This site poses a mixed chemical problem: acidic side chains lie beside hydrophobic ones on a set of strands, bordered by a helical surface and a loop. A binder has to cover the nonpolar area without stranding the charges. The target is a DUF1330 domain-containing protein from Rhodobacterales, and the binder is a nanobody.

Target sequence: MKKETKMSVLVFALTTPNPNDIEALNIYIGTTKPLLEEVGAEIIQGFEISQTIVGEALPDVVTIVRYPDRAAVDRVFESTEYHALRSIRERAFLKYQIGLVLEQPSQTELNSQPPA

Starting nanobody: QVQLVESGGGVVQPGRSLRLSCAASGFTYVIRRMGWYRQAPGKQRELVARIHILFFKINYADSVKGRFTISRDNSKNTMYLQMNSLKPEDTAVYYCAASGRPRGGPLIVHWGQGTQVTVSS

In silico complex, binder last:
Amino acid sequence: MKKETKMSVLVFALTTPNPNDIEALNIYIGTTKPLLEEVGAEIIQGFEISQTIVGEALPDVVTIVRYPDRAAVDRVFESTEYHALRSIRERAFLKYQIGLVLEQPSQTELNSQPPA
Amino acid sequence: QVQLVESGGGVVQPGRSLRLSCAASGFTYVIRRMGWYRQAPGKQRELVARIHILFFKINYADSVKGRFTISRDNSKNTMYLQMNSLKPEDTAVYYCAASGRPRGGPLIVHWGQGTQVTVSS
């Protein structure tokens, strides 16, 4: 049986923090940061959107998180700690969307391919 | 309005430690970054340590890596700078800074009034 290649998973978040509830945002950050660390997830890129040029208003913040595998994603988003955050999350953000990116090879897997 | 209040400065001997605190209040928008800058007499203000609150990214000046640690208390709007193994060249006024972007606006940086740190025999 062929050994399954472990593929990192990218998750992106589109968020607009609520300026009128900084306390909720602090609670959210304090709860989610340890969750990401526990599963080996890493924020690899963050963007603060300065202006929407075309279309409907973009969220304020785009965050890209690399998880070691899909099981790690599920461990965070299915955790008791994450589910308990529902009301805090609704206070902390005016916009909150999380998406999975189509599976891509990890950087290690790409670097291990033979030269062309 | 917006207030950044530093505390914890003082006079210490080389090799000792100090812990600076910065309490932030009065913001009507989300603070994105907080950090410590310092300015010695006759020198330009320089970054010491900075944390991005949303991305958990921490940056240190090369001159303080391994000796200084920035941290934040999530239950309080308070940031800290733990300064270990202090050297005379760390002598400066240390400023707390916080920045964010009001919705639809430019990035705004706020500064505290500064706290003096003096490292001498």

All structures and outcomes here are computed predictions, with no experiment to confirm them. Numbering is sequential along each chain and follows no antibody scheme.

At the start, the binder's CDR1 sets V30 against target P17, P19 and L25, and directs R32 and R33 at target E48. In CDR2, H52 hydrogen-bonds to that glutamate, while L54, F55 and F56 lie across the strands and helix. Each mutant is built on the template, the best design so far, and all mutations are in the binder.

## Mutant 1: R32Y

Predicted affinity rises with R32Y. The CDR1 arginine forms salt bridges with target E48 and D60; tyrosine gives these up but lies against E48 and V61. Binder L54 also gains target I29, while binder F55 loses E48. A ring may suit this partly nonpolar spot, with binder R33 still available to pair with the acid. This mutant becomes the template.

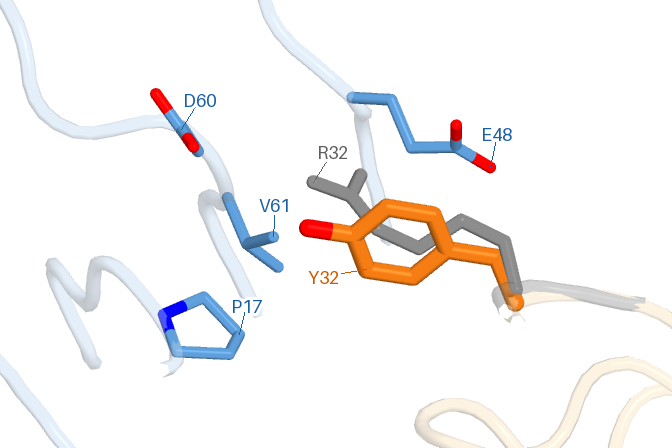
R32Y, with the old side chain in gray, the new one in orange and target P17, E48, D60 and V61 in blue. These views use one predicted model apiece and draw its polar contacts as dashes; the text counts only contacts that most of the models share.

## Mutant 2: R33E+P102E

R33E+P102E comes out behind in the prediction. Binder position 33 loses its salt bridge to target E48, and neither new glutamate holds a contact, although binder R101 picks up E48. Charge repulsion is a likely cost, but the CDR3 change at 102 may contribute.

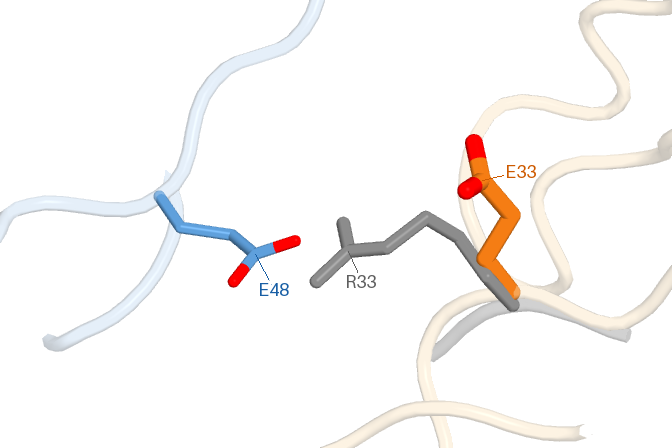
R33E beside target E48.

## Mutant 3: V30L+Y32L+F55H

V30L+Y32L+F55H scores far below the template. The original side chains span target P17, P19 and L25 and the strand residues G46, F47, E48 and V61. The mutant cannot be placed reliably on the target, so contacts cannot show which mutation matters.

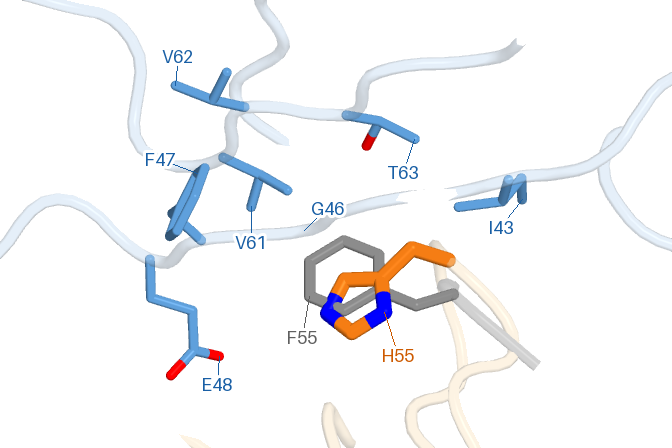
F55H near target G46, F47, E48 and V61.

## Mutant 4: V30L

V30L alone is predicted to be harmful. Leucine keeps target P17 and L25 but loses P19. Binder L54 also leaves target I29, while binder R101 reaches target S50. The longer side chain may fit this CDR1 niche less snugly than valine.

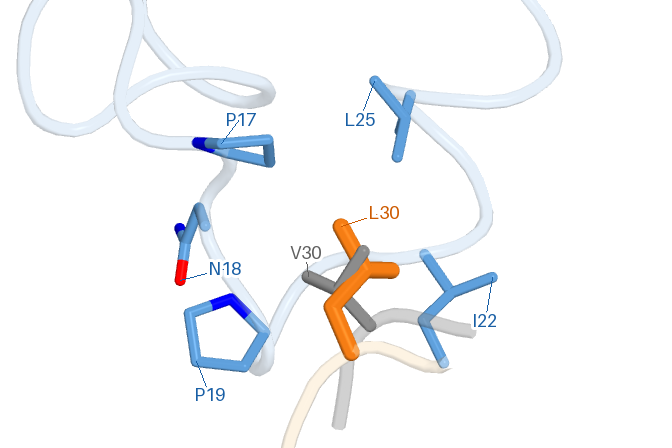
V30L among target P17, P19, I22 and L25.

## Mutant 5: V30D

With V30D, predicted affinity falls. Aspartate only grazes target P19, where valine nestles against P17, P19 and L25. Binder Y32 loses target V61, and binder L54 trades target I29 for L25. A carboxylate is probably a poor match for these nonpolar neighbors.

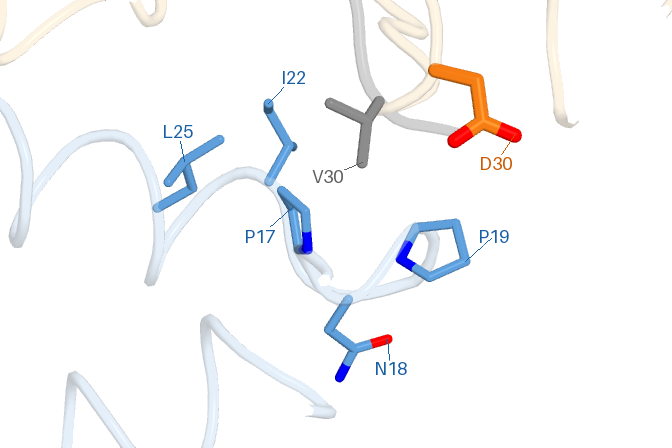
V30D with target P17, P19, I22 and L25.

## Mutant 6: L54W+F55Y

L54W+F55Y comes out far behind in the prediction. In the template, binder L54 rests on target I29 and V61, and binder F55 on target G46, F47 and V61. Enlarging both CDR2 residues may crowd the interface, but the modelled complex is too uncertain to confirm this.

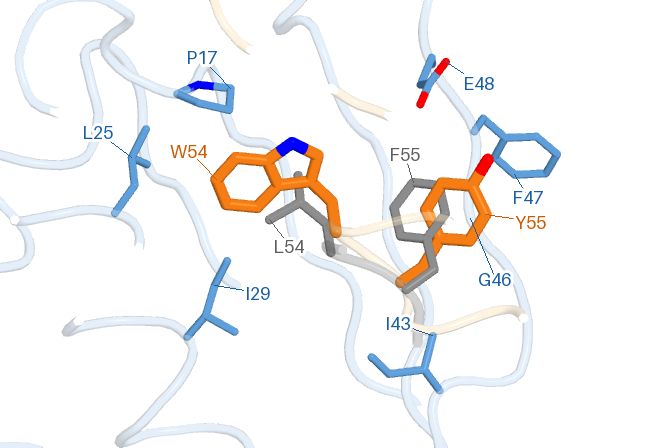
L54W+F55Y near target L25, I29, G46 and F47.

## Mutant 7: T28F

T28F is predicted to be harmless, with no clear gain. Threonine and phenylalanine both just brush target P19, suggesting that this CDR1 position lies at the rim, where a ring buries little. The template keeps T28.

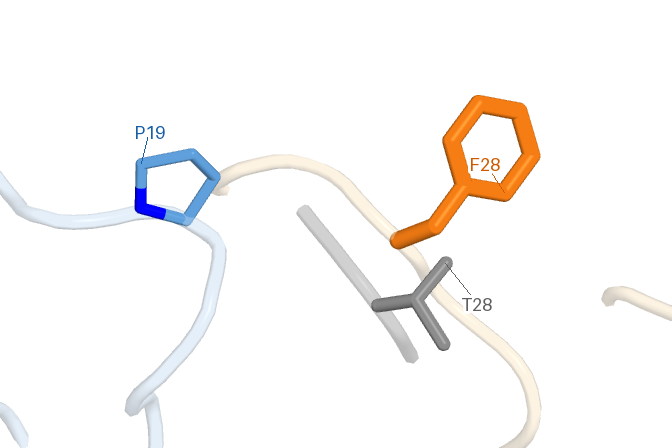
T28F beside target P19.

## Mutant 8: V30S

V30S scores below the template. Serine makes only glancing contact with target P17, N18 and P19, although binder L54 gains target L25. Together with the leucine and aspartate results, this suggests that binder position 30 needs both the nonpolar character and the compact shape of valine.

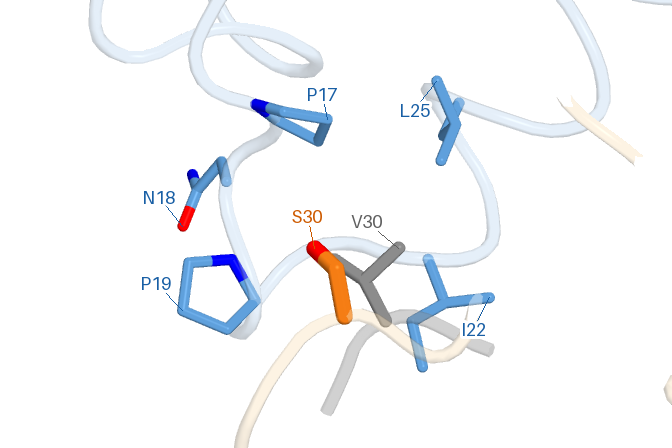
V30S among target P17, N18, P19 and L25.

## Mutant 9: Y32R+R33Y

Predicted affinity falls with Y32R+R33Y, which swaps the CDR1 ring and charge. Binder R32 takes over the salt bridge to target E48 but misses V61, and binder Y33 finds no lasting partner. Binder L54 loses target I29 as well. Placement appears to matter, since the same side chains in reverse order cover less of the nonpolar patch.

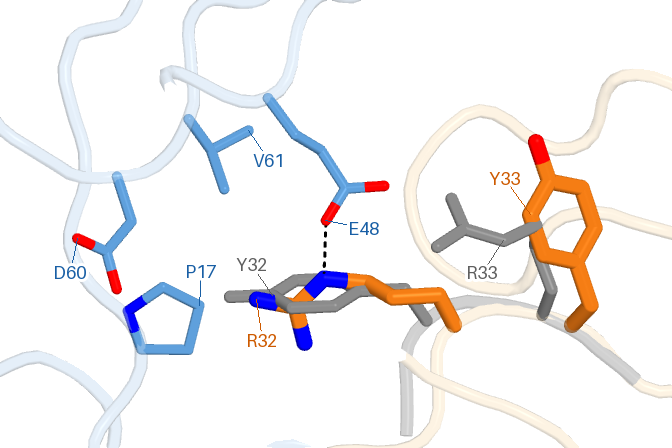
Y32R+R33Y with target P17, E48, D60 and V61.

## Mutant 10: Y32F+F55W

Y32F+F55W comes out behind in the prediction. Binder F32 keeps the tyrosine's partners and adds target P17. Binder W55 extends to target I43 and T63, hydrogen-bonding to the latter, and binder L54 and N74 gain helix contacts. These additions do not explain the decline. Losing the tyrosine hydroxyl may matter, but neither mutation is tested alone.

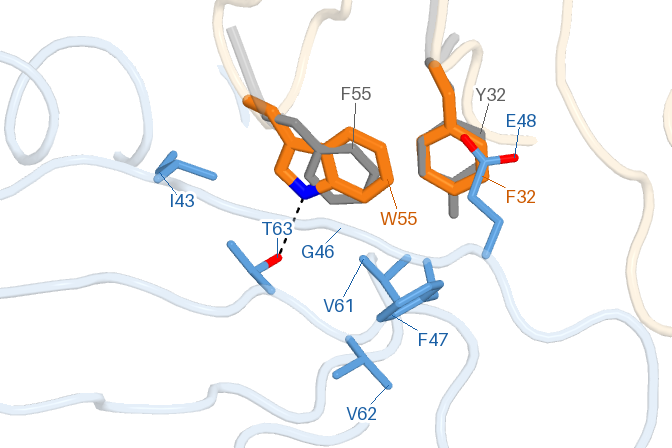
Y32F+F55W near target I43, E48, V61 and T63.

## Mutant 11: Y32G+I53L

Y32G+I53L is predicted to be harmful. Glycine gives up the ring's contacts with target E48 and V61, and binder L54 loses target I29. Position 53 in CDR2 only skims I29 with either side chain, so the missing ring is the likelier cause.

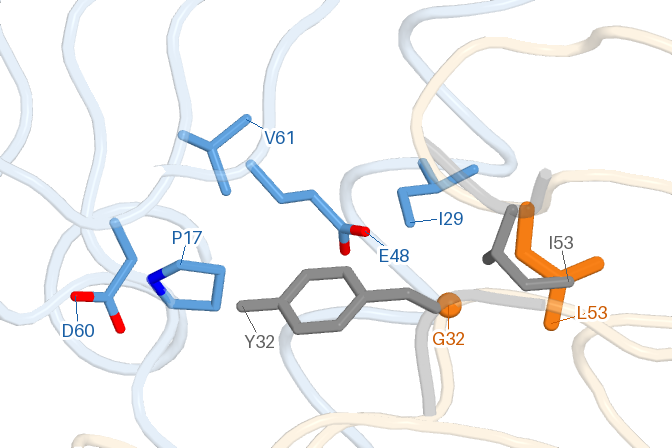
Y32G+I53L with target I29, E48 and V61.

## Mutant 12: R33E+F55W

R33E+F55W scores below the template. Tryptophan again reaches target I43 and hydrogen-bonds to T63, but target E48 loses both its salt bridge from binder R33 and its hydrogen bond from binder H52. Every mutant that replaces R33 has now fallen behind, which suggests that its charge matters, though each carries a second mutation.

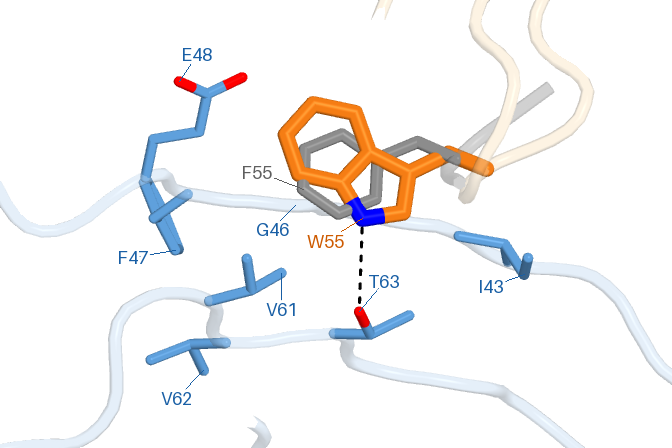
F55W with target I43, F47, V61 and T63.

## Mutant 13: T28R

Predicted affinity holds about level with T28R. Arginine, like threonine, makes only faint contact with target P19. This edge of CDR1 seems to tolerate a charge as readily as a ring, and the template is unchanged.

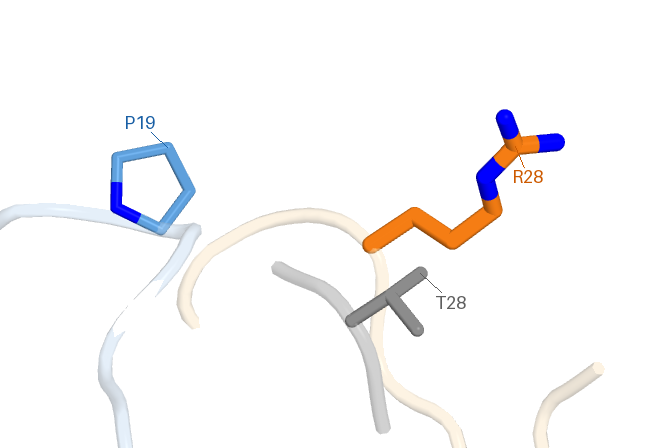
T28R beside target P19.

## Mutant 14: T28F+P102R+R103M

T28F+P102R+R103M comes out ahead in the prediction. In CDR3, the old P102 and R103 have no stable hold on the target. Now R102 lies against target P19, M103 meets target P19 and L94, and binder G104 gains a backbone hydrogen bond to target D60. Methionine plausibly suits this nonpolar patch better than arginine does.

Binder F28 stays at the rim and makes little difference alone, so the gain probably comes from the CDR3 pair, whose separate effects are unknown. All three mutations enter the template.

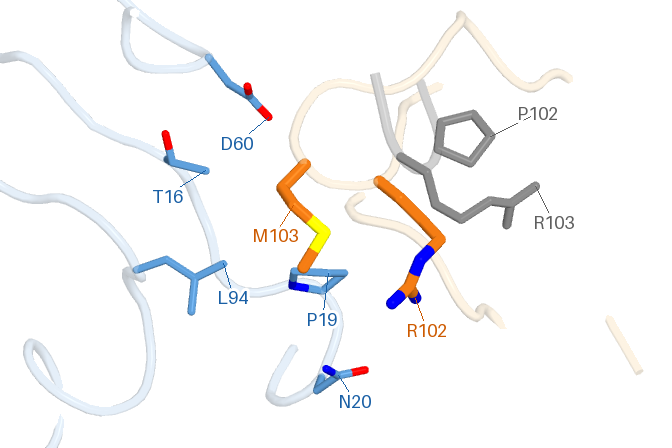
P102R+R103M near target T16, P19, N20, D60 and L94, with the old binder laid onto the new pose.

## Mutant 15: I53L+G104Y

I53L+G104Y scores about even with the template. Binder Y104 keeps the backbone bond to target D60 and adds contact with T16, while binder L53 only skims target I29. Binder R101 gains a salt bridge to D60, but binder L54 loses target V61. Gains and losses may cancel, and neither mutation is kept.

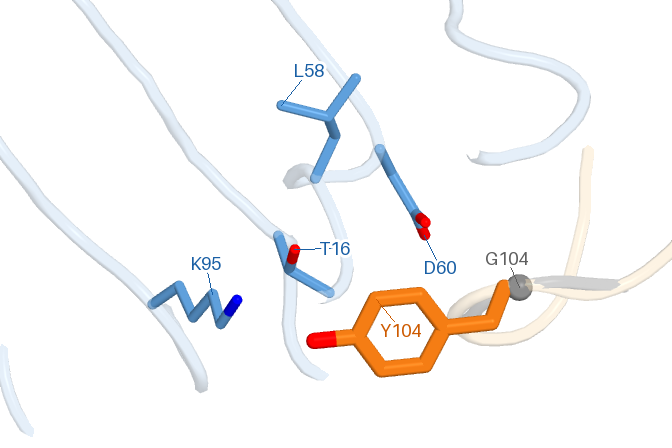
G104Y among target T16, L58, D60 and K95.

## Mutant 16: F55Y+R101I

Predicted affinity falls sharply with F55Y+R101I. In the template, binder F55 covers target G46, F47, E48 and V61, and R101 in CDR3 hydrogen-bonds to the backbone of target I49. The mutant has no dependable modelled position. Both mutants containing F55Y end this way, hinting that its hydroxyl fits poorly, although the accompanying mutations could be responsible.

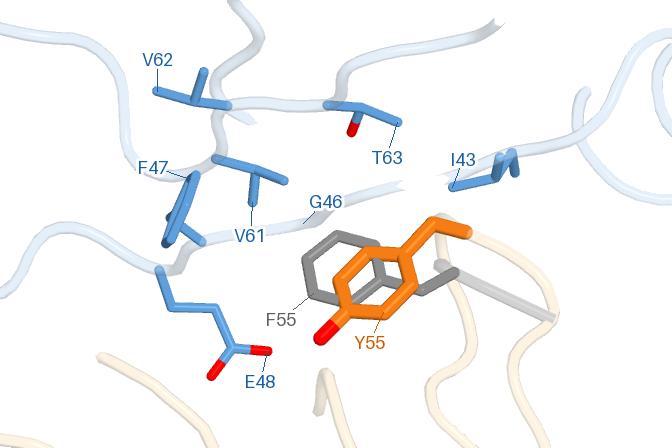
F55Y near target G46, F47, E48 and V61.

## Mutant 17: Y32M+L54V

Y32M+L54V is predicted to be harmful. Methionine preserves the tyrosine's contact with target E48, but valine scarcely reaches target I43 and V61, whereas leucine rests against V61. The shorter CDR2 side chain, the loss of the CDR1 ring, or both may loosen the fit.

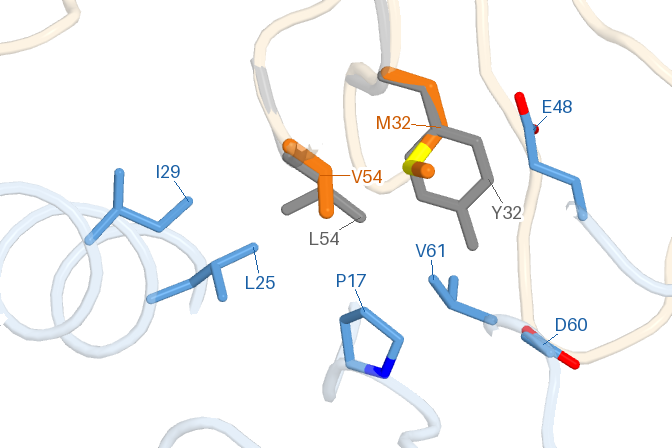
Y32M+L54V with target P17, I29, E48 and V61.

## Mutant 18: I31P+F55W

I31P+F55W scores above the template and replaces it. Binder W55 retains the phenylalanine's partners, adds target I43 and T63, and hydrogen-bonds to T63, presumably through its indole NH. In CDR1, P31 lightly meets target I22, where isoleucine has no regular contact, and binder Y32 gains target P17.

The earlier F55W mutants alter binder Y32 or R33, so tryptophan may help only when those are intact. Proline may also stiffen CDR1 favorably, and CDR3 has changed in the meantime, so neither mutation can take sole credit.

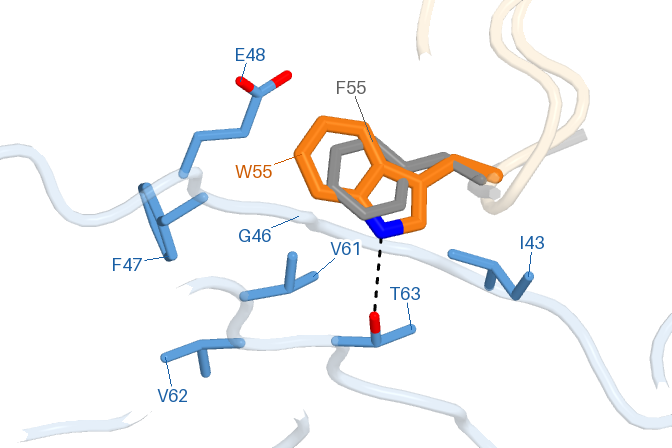
F55W among target I43, G46, F47, E48, V61 and T63.

## The resulting design

Mutant 18 is the best design overall and comes out far ahead of the start in the prediction, with a confidently modelled interface. It carries T28F+I31P+R32Y+F55W+P102R+R103M.

Final sequence: QVQLVESGGGVVQPGRSLRLSCAASGFFYVPYRMGWYRQAPGKQRELVARIHILWFKINYADSVKGRFTISRDNSKNTMYLQMNSLKPEDTAVYYCAASGRRMGGPLIVHWGQGTQVTVSS

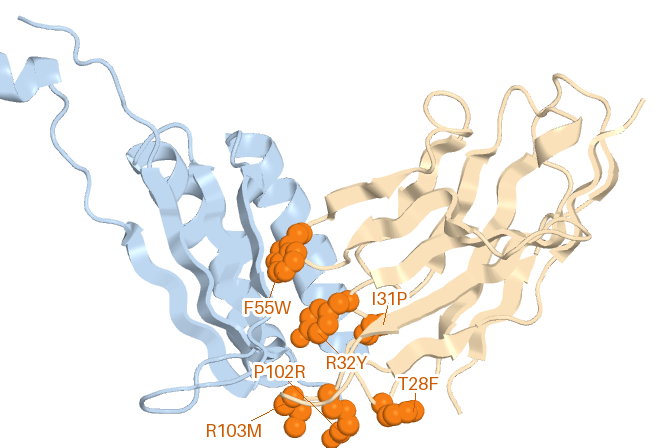
The whole final complex, with the target in pale blue, the binder in pale orange and side chains that differ from the start as orange spheres.

## What this target wants

In CDR1, the predictions favor a compact valine at 30 against target P17 and P19, tyrosine at 32 over target E48 and V61, and arginine at 33, which joins binder H52 in pairing with E48. In CDR2, they favor leucine at 54 and phenylalanine at 56 around target I29. Between these they favor a large, mostly nonpolar aromatic at 55: tryptophan reaches target T63, though it comes out ahead only alongside binder P31. In CDR3, they favor R102 and M103 together, covering target P19 and L94. Binder position 28 tolerates either a ring or a positive charge.

The predictions argue against leucine or polar residues at binder position 30. Less certainly, because the evidence comes from combined mutations, they also disfavor replacing Y32, removing or reversing the charge at 33, resizing L54, and placing histidine or tyrosine at 55.